# Designing a minibinder against an archaeal methylated-DNA--protein-cysteine methyltransferase

Target sequence: MTDTDIIFSPALDCYLELIYNSGLSSIRFIRCKDKMIHKRTFNTTVELEEYFRGERTEFSCEVDLSNLSDFVRRVLEETRKIKYGTVVTYSDLSRRIGSNAVRAVGGALGRNPVPIIIPCHRVVAKNGIGGYSCGVDMKIKLLELERKHLSNNL

Starting binder sequence: SNKERREELEERFERAFKDYEKQVKKLGGNEEAVSALQFYRRKYQKQLKKLIKAMEKLEDGEEGEAKIKQLGKSGQLVIILFQWQMDQLLLKLQ

Folding the sequences together gives this model.
Amino acid sequence: MTDTDIIFSPALDCYLELIYNSGLSSIRFIRCKDKMIHKRTFNTTVELEEYFRGERTEFSCEVDLSNLSDFVRRVLEETRKIKYGTVVTYSDLSRRIGSNAVRAVGGALGRNPVPIIIPCHRVVAKNGIGGYSCGVDMKIKLLELERKHLSNNL
Amino acid sequence: SNKERREELEERFERAFKDYEKQVKKLGGNEEAVSALQFYRRKYQKQLKKLIKAMEKLEDGEEGEAKIKQLGKSGQLVIILFQWQMDQLLLKLQ
């Protein structure tokens, strides 16, 4: 059964469309200024709102990755383990999954259906340059958000 | 403009460095923190200067502007990574 929710992120200045099947299966970034903000109906919506306010660093939701290849699923599962306030390189991630196909790891990250929940924005190039499926601007905003709030309790 | 983008990158990096310099002074000049600040400053400043020089070589125009924007975004990411490296280190030392 497919369900949908939409939230607005002030931090990203855009809407997020959440799509559910057997679990959260997709997040899309939408730039529609005429969209009404819907009342949340799911725990993940609350967790994302808390994340954007800097009040949450981990997500509890189950993610539906059943339609992805074994390799892509392995990359994304390992990516989900990357902690808030840290970054890893593509090479580091490739090593964590026992692969030396660093390019394929980058491709798999581009197939991430649920950005933010699976934090592909925390995977960076060794020389500081890297892509992001939702645009480098979004990657920058997410990293700045996390950095800003990580230091609040120091 | 191309010049404004390059100047913003340089100013943003300098502000970040000065902020961390203050934090290192609060640690009483901790030798590990001082060494890390100098190391990461040199590392990321070098990367940023390469990007800025690449931007300087590009002319205004449709193709040049797109490449200038891409290099500018790469420069922003370099600054963020410098800050992340310093934040992680200072968290461990405190």
């Amino acid at each position: 059964m497919t369900d949908t929710d939409i939230i607005f992120s002030p931090a990203l200045d855009c809407y997020l469309e959440l799509i559910y099947n057997s679990g959260l299966s997709s997040i899309r970034f939408i730039r529609c200024k005429d969209k009404m903000i819907h009342k949340r109906t799911f725990n993940t919506t609350v967790e994302l709102e808390e994340y954007f306010r800097g009040e949450r660093t981990e997500f509890s939701c189950e993610v539906d990755l059943s339609n992805l290849s074994d390799f892509v699923r392995r990359v994304l599962e390992e990516t989900r383990k990357i902690k808030y306030g840290t970054v890893v390189t593509y090479s580091d991630l490739s090593r964590r999954i026992g692969s030396n196909a660093v390019r394929a790891v980058g491709g798999a990250l581009g197939r991430n259906p649920v950005p933010i929940i699976i934090p592909c924005h925390r995977v960076v190039a060794k020389n500081g340059i890297g892509g992001y499926s939702c645009g480098v601007d979004m990657k920058i905003k997410l990293l700045e958000l996390e950095r800003k709030h990580l230091s609040n309790n120091l | 403009s191309n010049k404004e983008r390059r100047e913003e990158l340089e100013e943003r990096f300098e502000r970040a460095f000065k902020d961390y310099e203050k934090q290192v002074k609060k640690l009483g000049g901790n030798e590990e923190a001082v060494s890390a600040l100098q190391f990461y400053r040199r590392k990321y400043q070098k990367q940023l200067k390469k990007l800025i020089k690449a931007m300087e070589k590009l002319e205004d125009g449709e193709e040049g502007e797109a490449k200038i924007k891409q290099l500018g975004k790469s420069g922003q990411l370099v600054i963020i990574l410098f800050q992340w490296q310093m934040d992680q280190l200072l968290l461990k030392l405190q």

The target was an archaeal methylated-DNA--protein-cysteine methyltransferase, and the binder was a helical protein of 94 residues. The site comprised a helical stretch of the target, from V136 to S151, and loop residues including G85 to V87, V124 to I129, Y132 and L154. All structures and binding effects described here came from computation, not from measurement.

Each variant was made from the working design, the best one up to that point, and was compared with it. The first working design was the starting binder, which could not be placed on the target with confidence.

## Along the binder's third helix

The first variant, L91->F, replaced a leucine late in the third helix with an aromatic residue. Without a reliable placement, the leucine had no known partners. The variant scored below the starting design and was set aside. Its position on the target was equally uncertain, so contacts could not explain the difference.

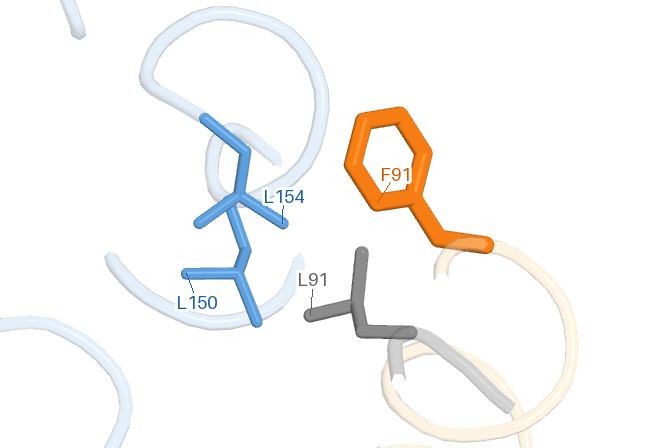
L91->F is shown with target L150 and L154; in the close-ups, the old side chain is gray, the new one orange and the target's residues blue. Each close-up shows one of several predicted models, with close polar atoms joined by dashes; some don't hold up in repeat predictions, and the text doesn't count them.

At the other end of the helix, K73->F exchanged a charged side chain, also without assignable contacts, for a hydrophobic ring. The mutation was computed to be unfavorable, and the lysine stayed. Again no dependable binding geometry emerged from which to draw a reason.

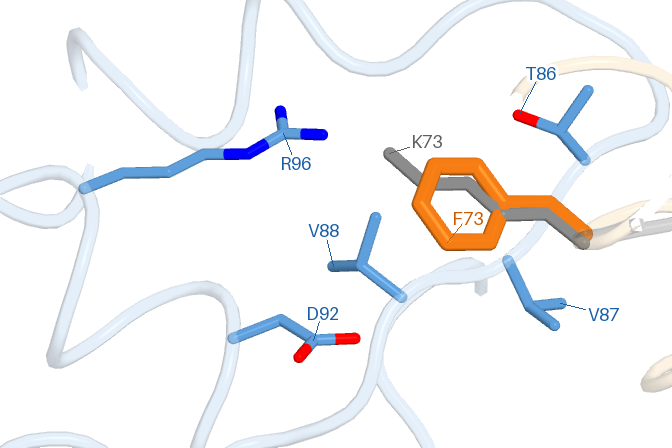
K73->F is shown with target T86, V87, V88, D92 and R96, the old binder laid onto the new pose.

W84->F reduced a two-ring side chain, whose partners were likewise unknown, to a single ring. This variant was predicted to bind better and became the working design. The binder now had a well-defined position, with F84 against target G85, T86, V87, L143 and R147. The ring lay between a loop and the helical stretch, in a space that tryptophan may have been too bulky to occupy.

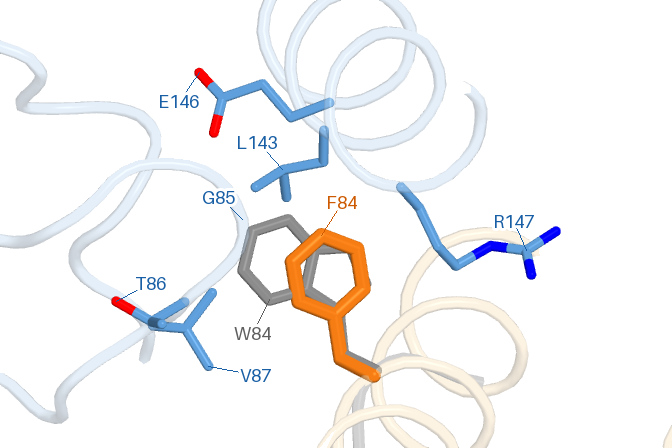
W84->F is shown with target G85, T86, V87, L143, E146 and R147.

## Facing target I140 and E144

Binder Q76 rested against target I140, and Q76->N shortened it by one methylene while keeping the amide. The mutation was predicted to be severely damaging and was dropped. The binder could no longer be placed reliably. Asparagine may have offered too little nonpolar surface to the isoleucine, and it is also a poorer helix former than glutamine.

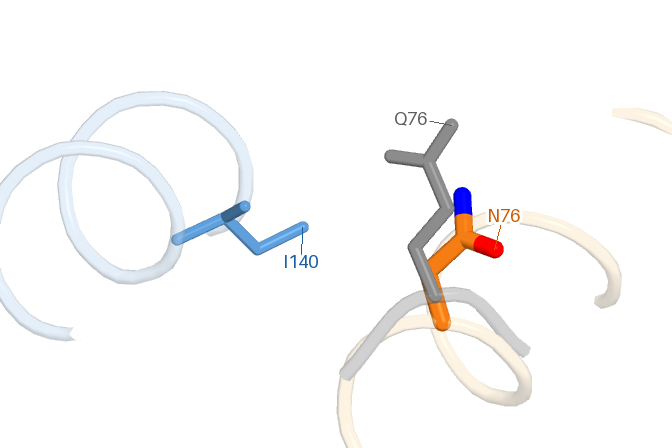
Q76->N is shown with target I140.

One helical turn along, binder I80 lay against target E144. I80->F put a larger, flat side chain there. The variant scored far below the working design and was not kept. It too lacked a trustworthy placement, which suggested that the ring did not fit where the branched aliphatic side chain had sat.

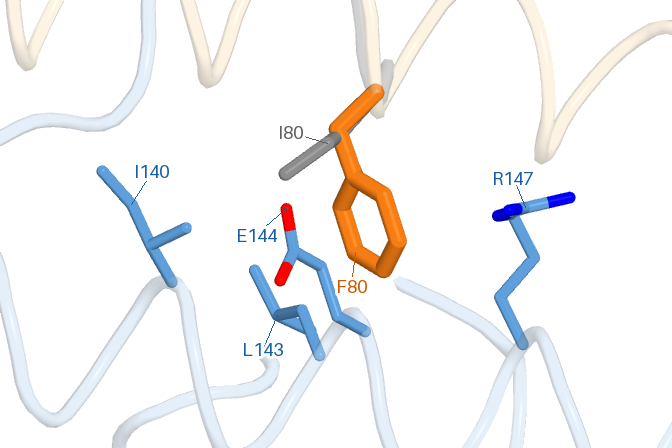
I80->F is shown with target I140, L143, E144 and R147.

## Around the edges of the site

In the binder's second helix, Q47 leaned on target loop residue N127. Q47->K, which added a positive charge, was predicted to be tolerated, with no real gain, so glutamine remained. The lysine kept the N127 contact and formed a hydrogen bond to the backbone of target K126. Such a bond may have been worth little because water can satisfy the same groups.

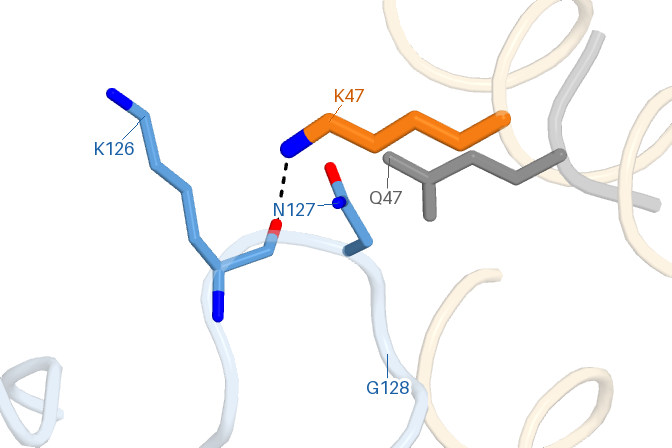
Q47->K is shown with target K126, N127 and G128.

Q76->L replaced the glutamine lying on target I140 with a purely hydrophobic residue. The variant scored about level with the working design and was not adopted. Leucine covered I140 as glutamine had, so the amide appeared dispensable. Unlike asparagine, both residues favor helices and can offer a fair amount of aliphatic surface.

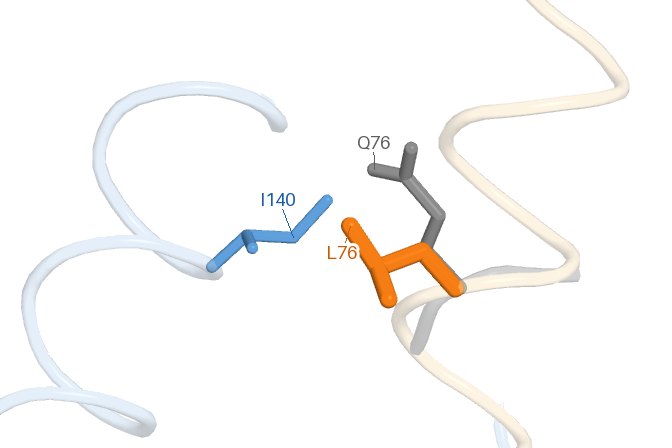
Q76->L is shown with target I140.

Binder D87 formed a salt bridge with target R147, and D87->S removed its charge. The effect was computed to be neutral, and aspartate stayed. Serine only grazed target L150, and the salt bridge was gone. The ion pair had apparently contributed little, as often happens when the cost of shedding water offsets the attraction.

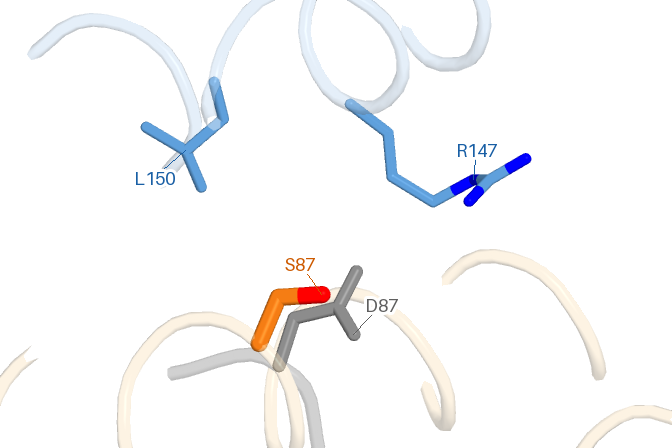
D87->S is shown with target R147 and L150.

## The target's loops and the adjoining helix

F84->Y added a hydroxyl to the binder ring that sat against target G85, T86, V87, L143 and R147. The mutation was predicted to stabilize the complex and was carried forward. Tyrosine preserved those contacts and made a hydrogen bond to the backbone of L143, although binder K73 lost its packing against target I140. The likely benefit was a polar group held by a rigid, well-seated ring within reach of a backbone partner.

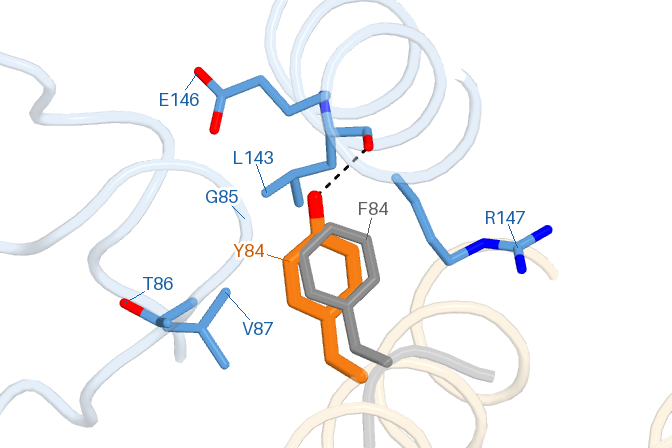
F84->Y is shown with target G85, T86, V87, L143, E146 and R147.

Binder S74 made only glancing contact with target G128, I129 and Y132. S74->N, a somewhat larger polar substitution, left predicted binding essentially unchanged and was not retained. Asparagine brushed G128 and I129 but no longer reached Y132. Neither residue seemed to be engaged closely enough for the exchange to matter.

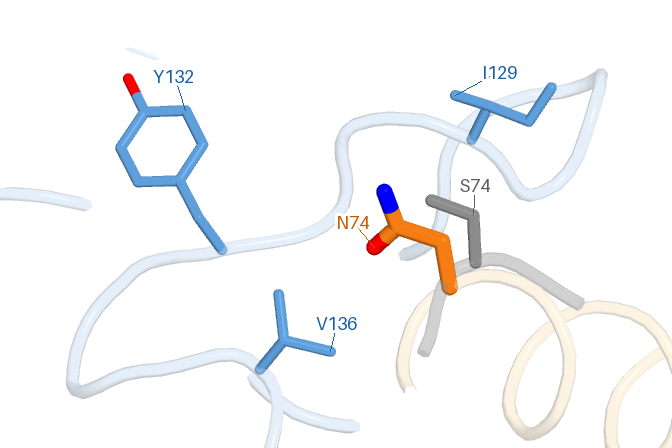
S74->N is shown with target I129, Y132 and V136.

Binder K73 lay across target V136 and D137 and formed a salt bridge with the latter. With K73->P, the binder was predicted to bind worse, so the mutation was discarded. Proline kept only the V136 contact. Two explanations were possible at this stage: the loss of the D137 interaction, or the constraint that proline places on a helical backbone.

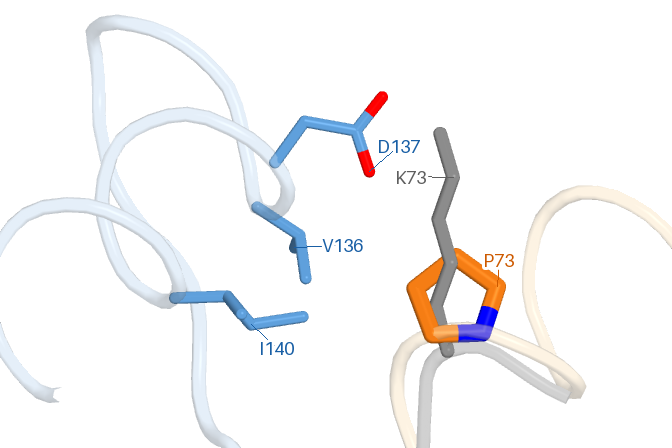
K73->P is shown with target V136, D137 and I140.

Y84->Q substituted a flexible polar side chain for the ring that packed against target G85 to V87, L143 and R147 and bonded to the L143 backbone. The change was computed to be strongly unfavorable, and tyrosine was kept. Glutamine made a hydrogen bond to the backbone of G85 but reproduced none of the packing. A hydrogen bond alone evidently could not replace a ring that filled the space.

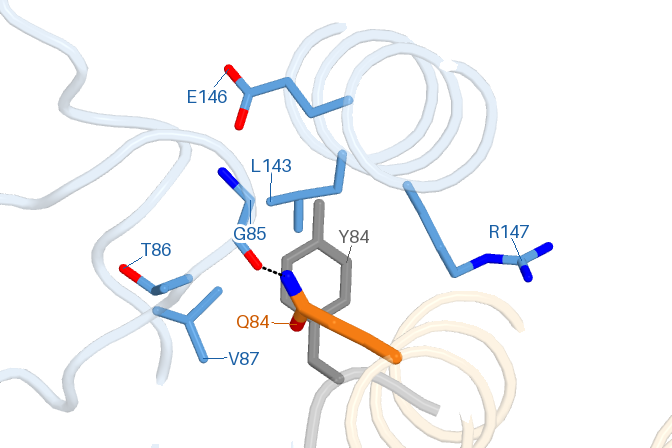
Y84->Q is shown with target G85, T86, V87, L143, E146 and R147.

## Along the target's helical stretch

In the working design containing Y84, binder Q76 only skimmed target I140. Q76->F placed an aromatic ring there. The variant scored below the working design and was dropped. Phenylalanine made no closer contact with I140 than glutamine had. The contacts gave no clear cause, though the ring may have added exposed hydrophobic bulk without useful packing.

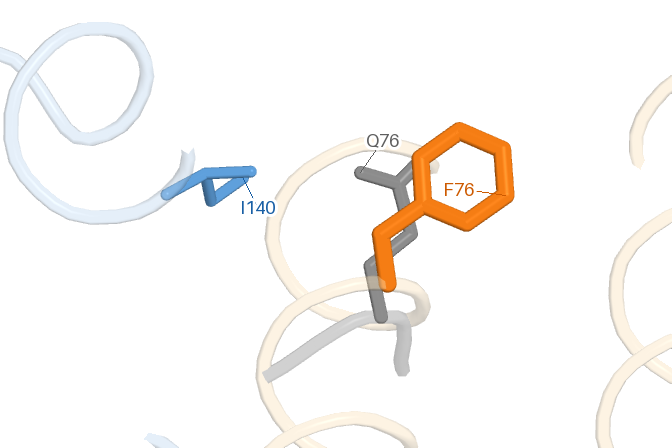
Q76->F is shown with target I140.

K73->D reversed the charge of the binder residue that touched target V136 and paired with D137. The mutation was predicted to be tolerated, but it brought no advantage and was not kept. Aspartate retained only the V136 contact, while binder V78 gained packing against target G128. Since both aspartate and proline gave up the salt bridge, the penalty for proline more probably arose from its backbone, although the new V78 contact may have provided some compensation here.

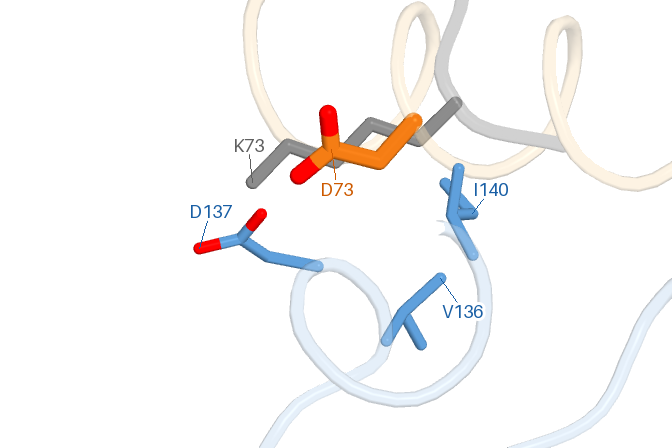
K73->D is shown with target V136, D137 and I140.

Binder D87 had been only lightly in touch with target R147 since the introduction of Y84. D87->M replaced it with a longer, flexible, nonpolar residue. This was predicted to be advantageous, and the variant became the working design. Methionine packed against both R147 and L150. Arginine has an aliphatic stem as well as a charge, and that stem and the leucine probably formed a hydrophobic surface that aspartate and serine were too short and polar to cover.

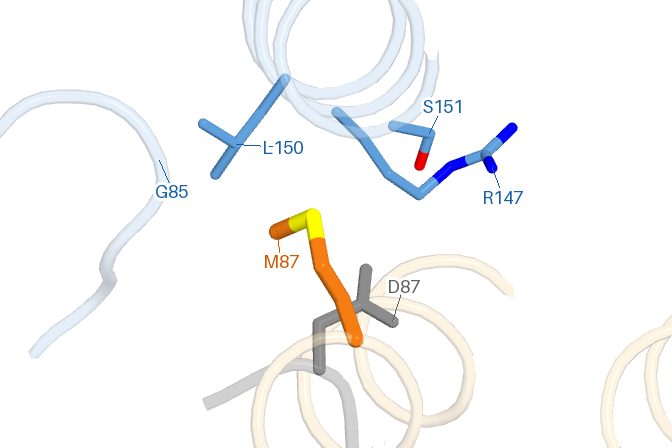
D87->M is shown with target G85, R147, L150 and S151.

## Binder positions 84 and 80

With M87 in place, Y84->F removed the hydroxyl from the ring that lay among target G85 to V87, L143 and R147 and bonded to the L143 backbone. The reversion was predicted to destabilize the complex, so tyrosine stayed. Phenylalanine kept the ring's packing but lost the hydrogen bond. New contacts, from binder L81 to target V87 and from binder M87 to target S151, did not make up the difference. The hydroxyl had thus been favored in two backgrounds, which supported a real role for its bond in the model.

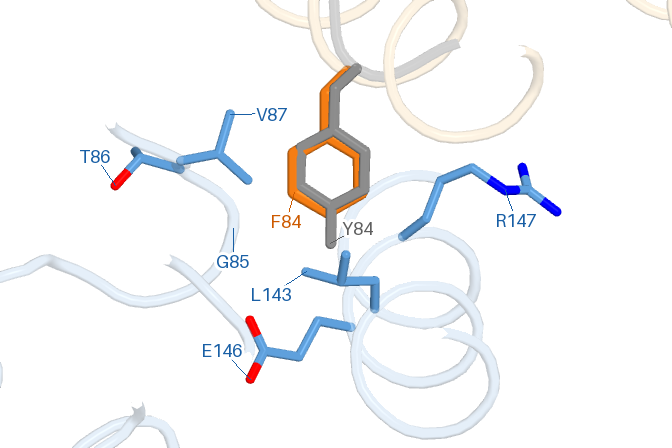
Y84->F is shown with target G85, T86, V87, L143, E146 and R147.

Binder I80 now nestled against target I140, L143 and E144. I80->K introduced a positive charge into this contact. The variant was predicted to bind far worse and was rejected. The binder adopted a different pose, in which the lysine touched target V124 and made hydrogen bonds to the backbones of A125, K126 and G128. Despite the nearby glutamate, the original patch probably could not accommodate a charge beside its hydrophobic residues.

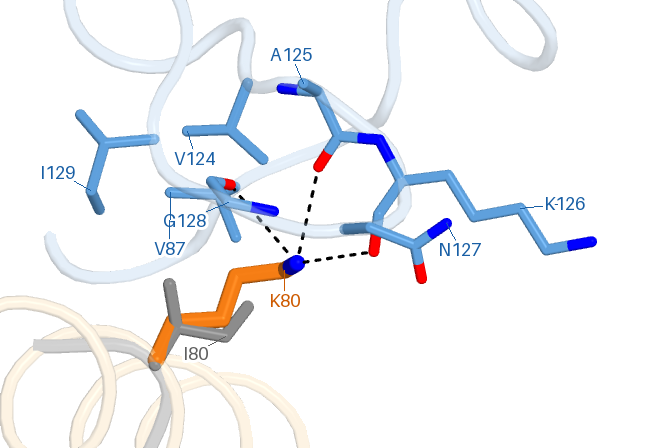
I80->K is shown with target V87, V124, A125, K126, N127, G128 and I129, the old binder laid onto the new pose.

I80->L exchanged the isoleucine on target I140, L143 and E144 for its isomer. The two designs scored about the same, and isoleucine was retained. Leucine met the same target residues. Taken with the phenylalanine and lysine variants, this suggested that size and aliphatic character mattered here more than the position of the branch.

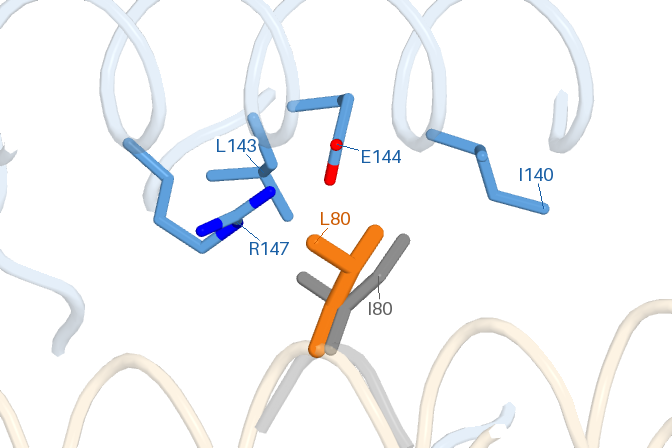
I80->L is shown with target I140, L143, E144 and R147.

## The resulting interface

The best design overall carried W84->Y/D87->M, with the tyrosine reached by way of phenylalanine. It scored far above the starting binder, and its interface was predicted with confidence.

Final binder sequence: SNKERREELEERFERAFKDYEKQVKKLGGNEEAVSALQFYRRKYQKQLKKLIKAMEKLEDGEEGEAKIKQLGKSGQLVIILFQYQMMQLLLKLQ

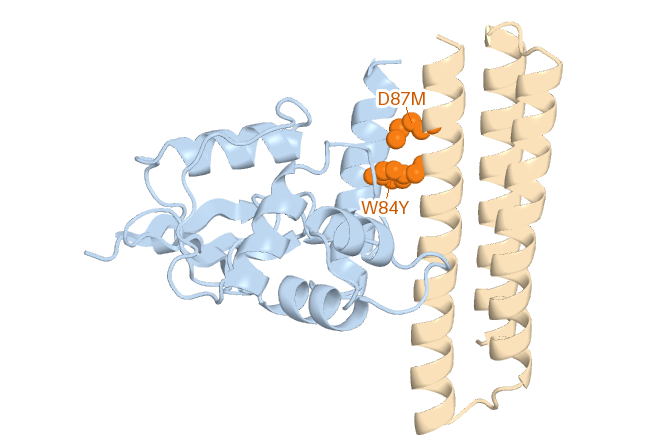
The whole final complex is shown with the target pale blue, the binder pale orange and the side chains that differ from the start as orange spheres.

Several unchanged binder residues completed the modelled interface. R12, in the first helix, formed a salt bridge with target E144, while Q47 and L51, in the second, rested on N127 and I129. In the third helix, S74 and Q83 made hydrogen bonds to target Y132 and R147, and L77, L81 and L91 packed against K139, V124 and L154, respectively. Of these, R12, L51, L77, L81 and Q83 were never mutated, so their importance remained untested.

The predictions favored an interface carried by binder positions 80, 84 and 87, on one face of the third helix. Position 84 called for a single aromatic ring between the target's G85 to V87 loop and L143 and R147, preferably tyrosine with its bond to the L143 backbone. Position 80 called for isoleucine or leucine against target I140, L143 and E144. At position 87, the long nonpolar side chain of methionine, lying on target R147 and L150, was preferred to a short polar or charged one.

Around this core, the predictions allowed glutamine or lysine at binder position 47, lysine or aspartate at 73, serine or asparagine at 74, and glutamine or leucine at 76. They argued against tryptophan or glutamine at 84, phenylalanine or lysine at 80, asparagine or phenylalanine at 76, and proline at 73. Phenylalanine at 73 or 91 was also disfavored, though only in a binder whose placement was uncertain. Overall, the target was predicted to reward closely fitted nonpolar packing, reinforced by a well-placed hydrogen bond, more than salt bridges or extra bulk at the edges.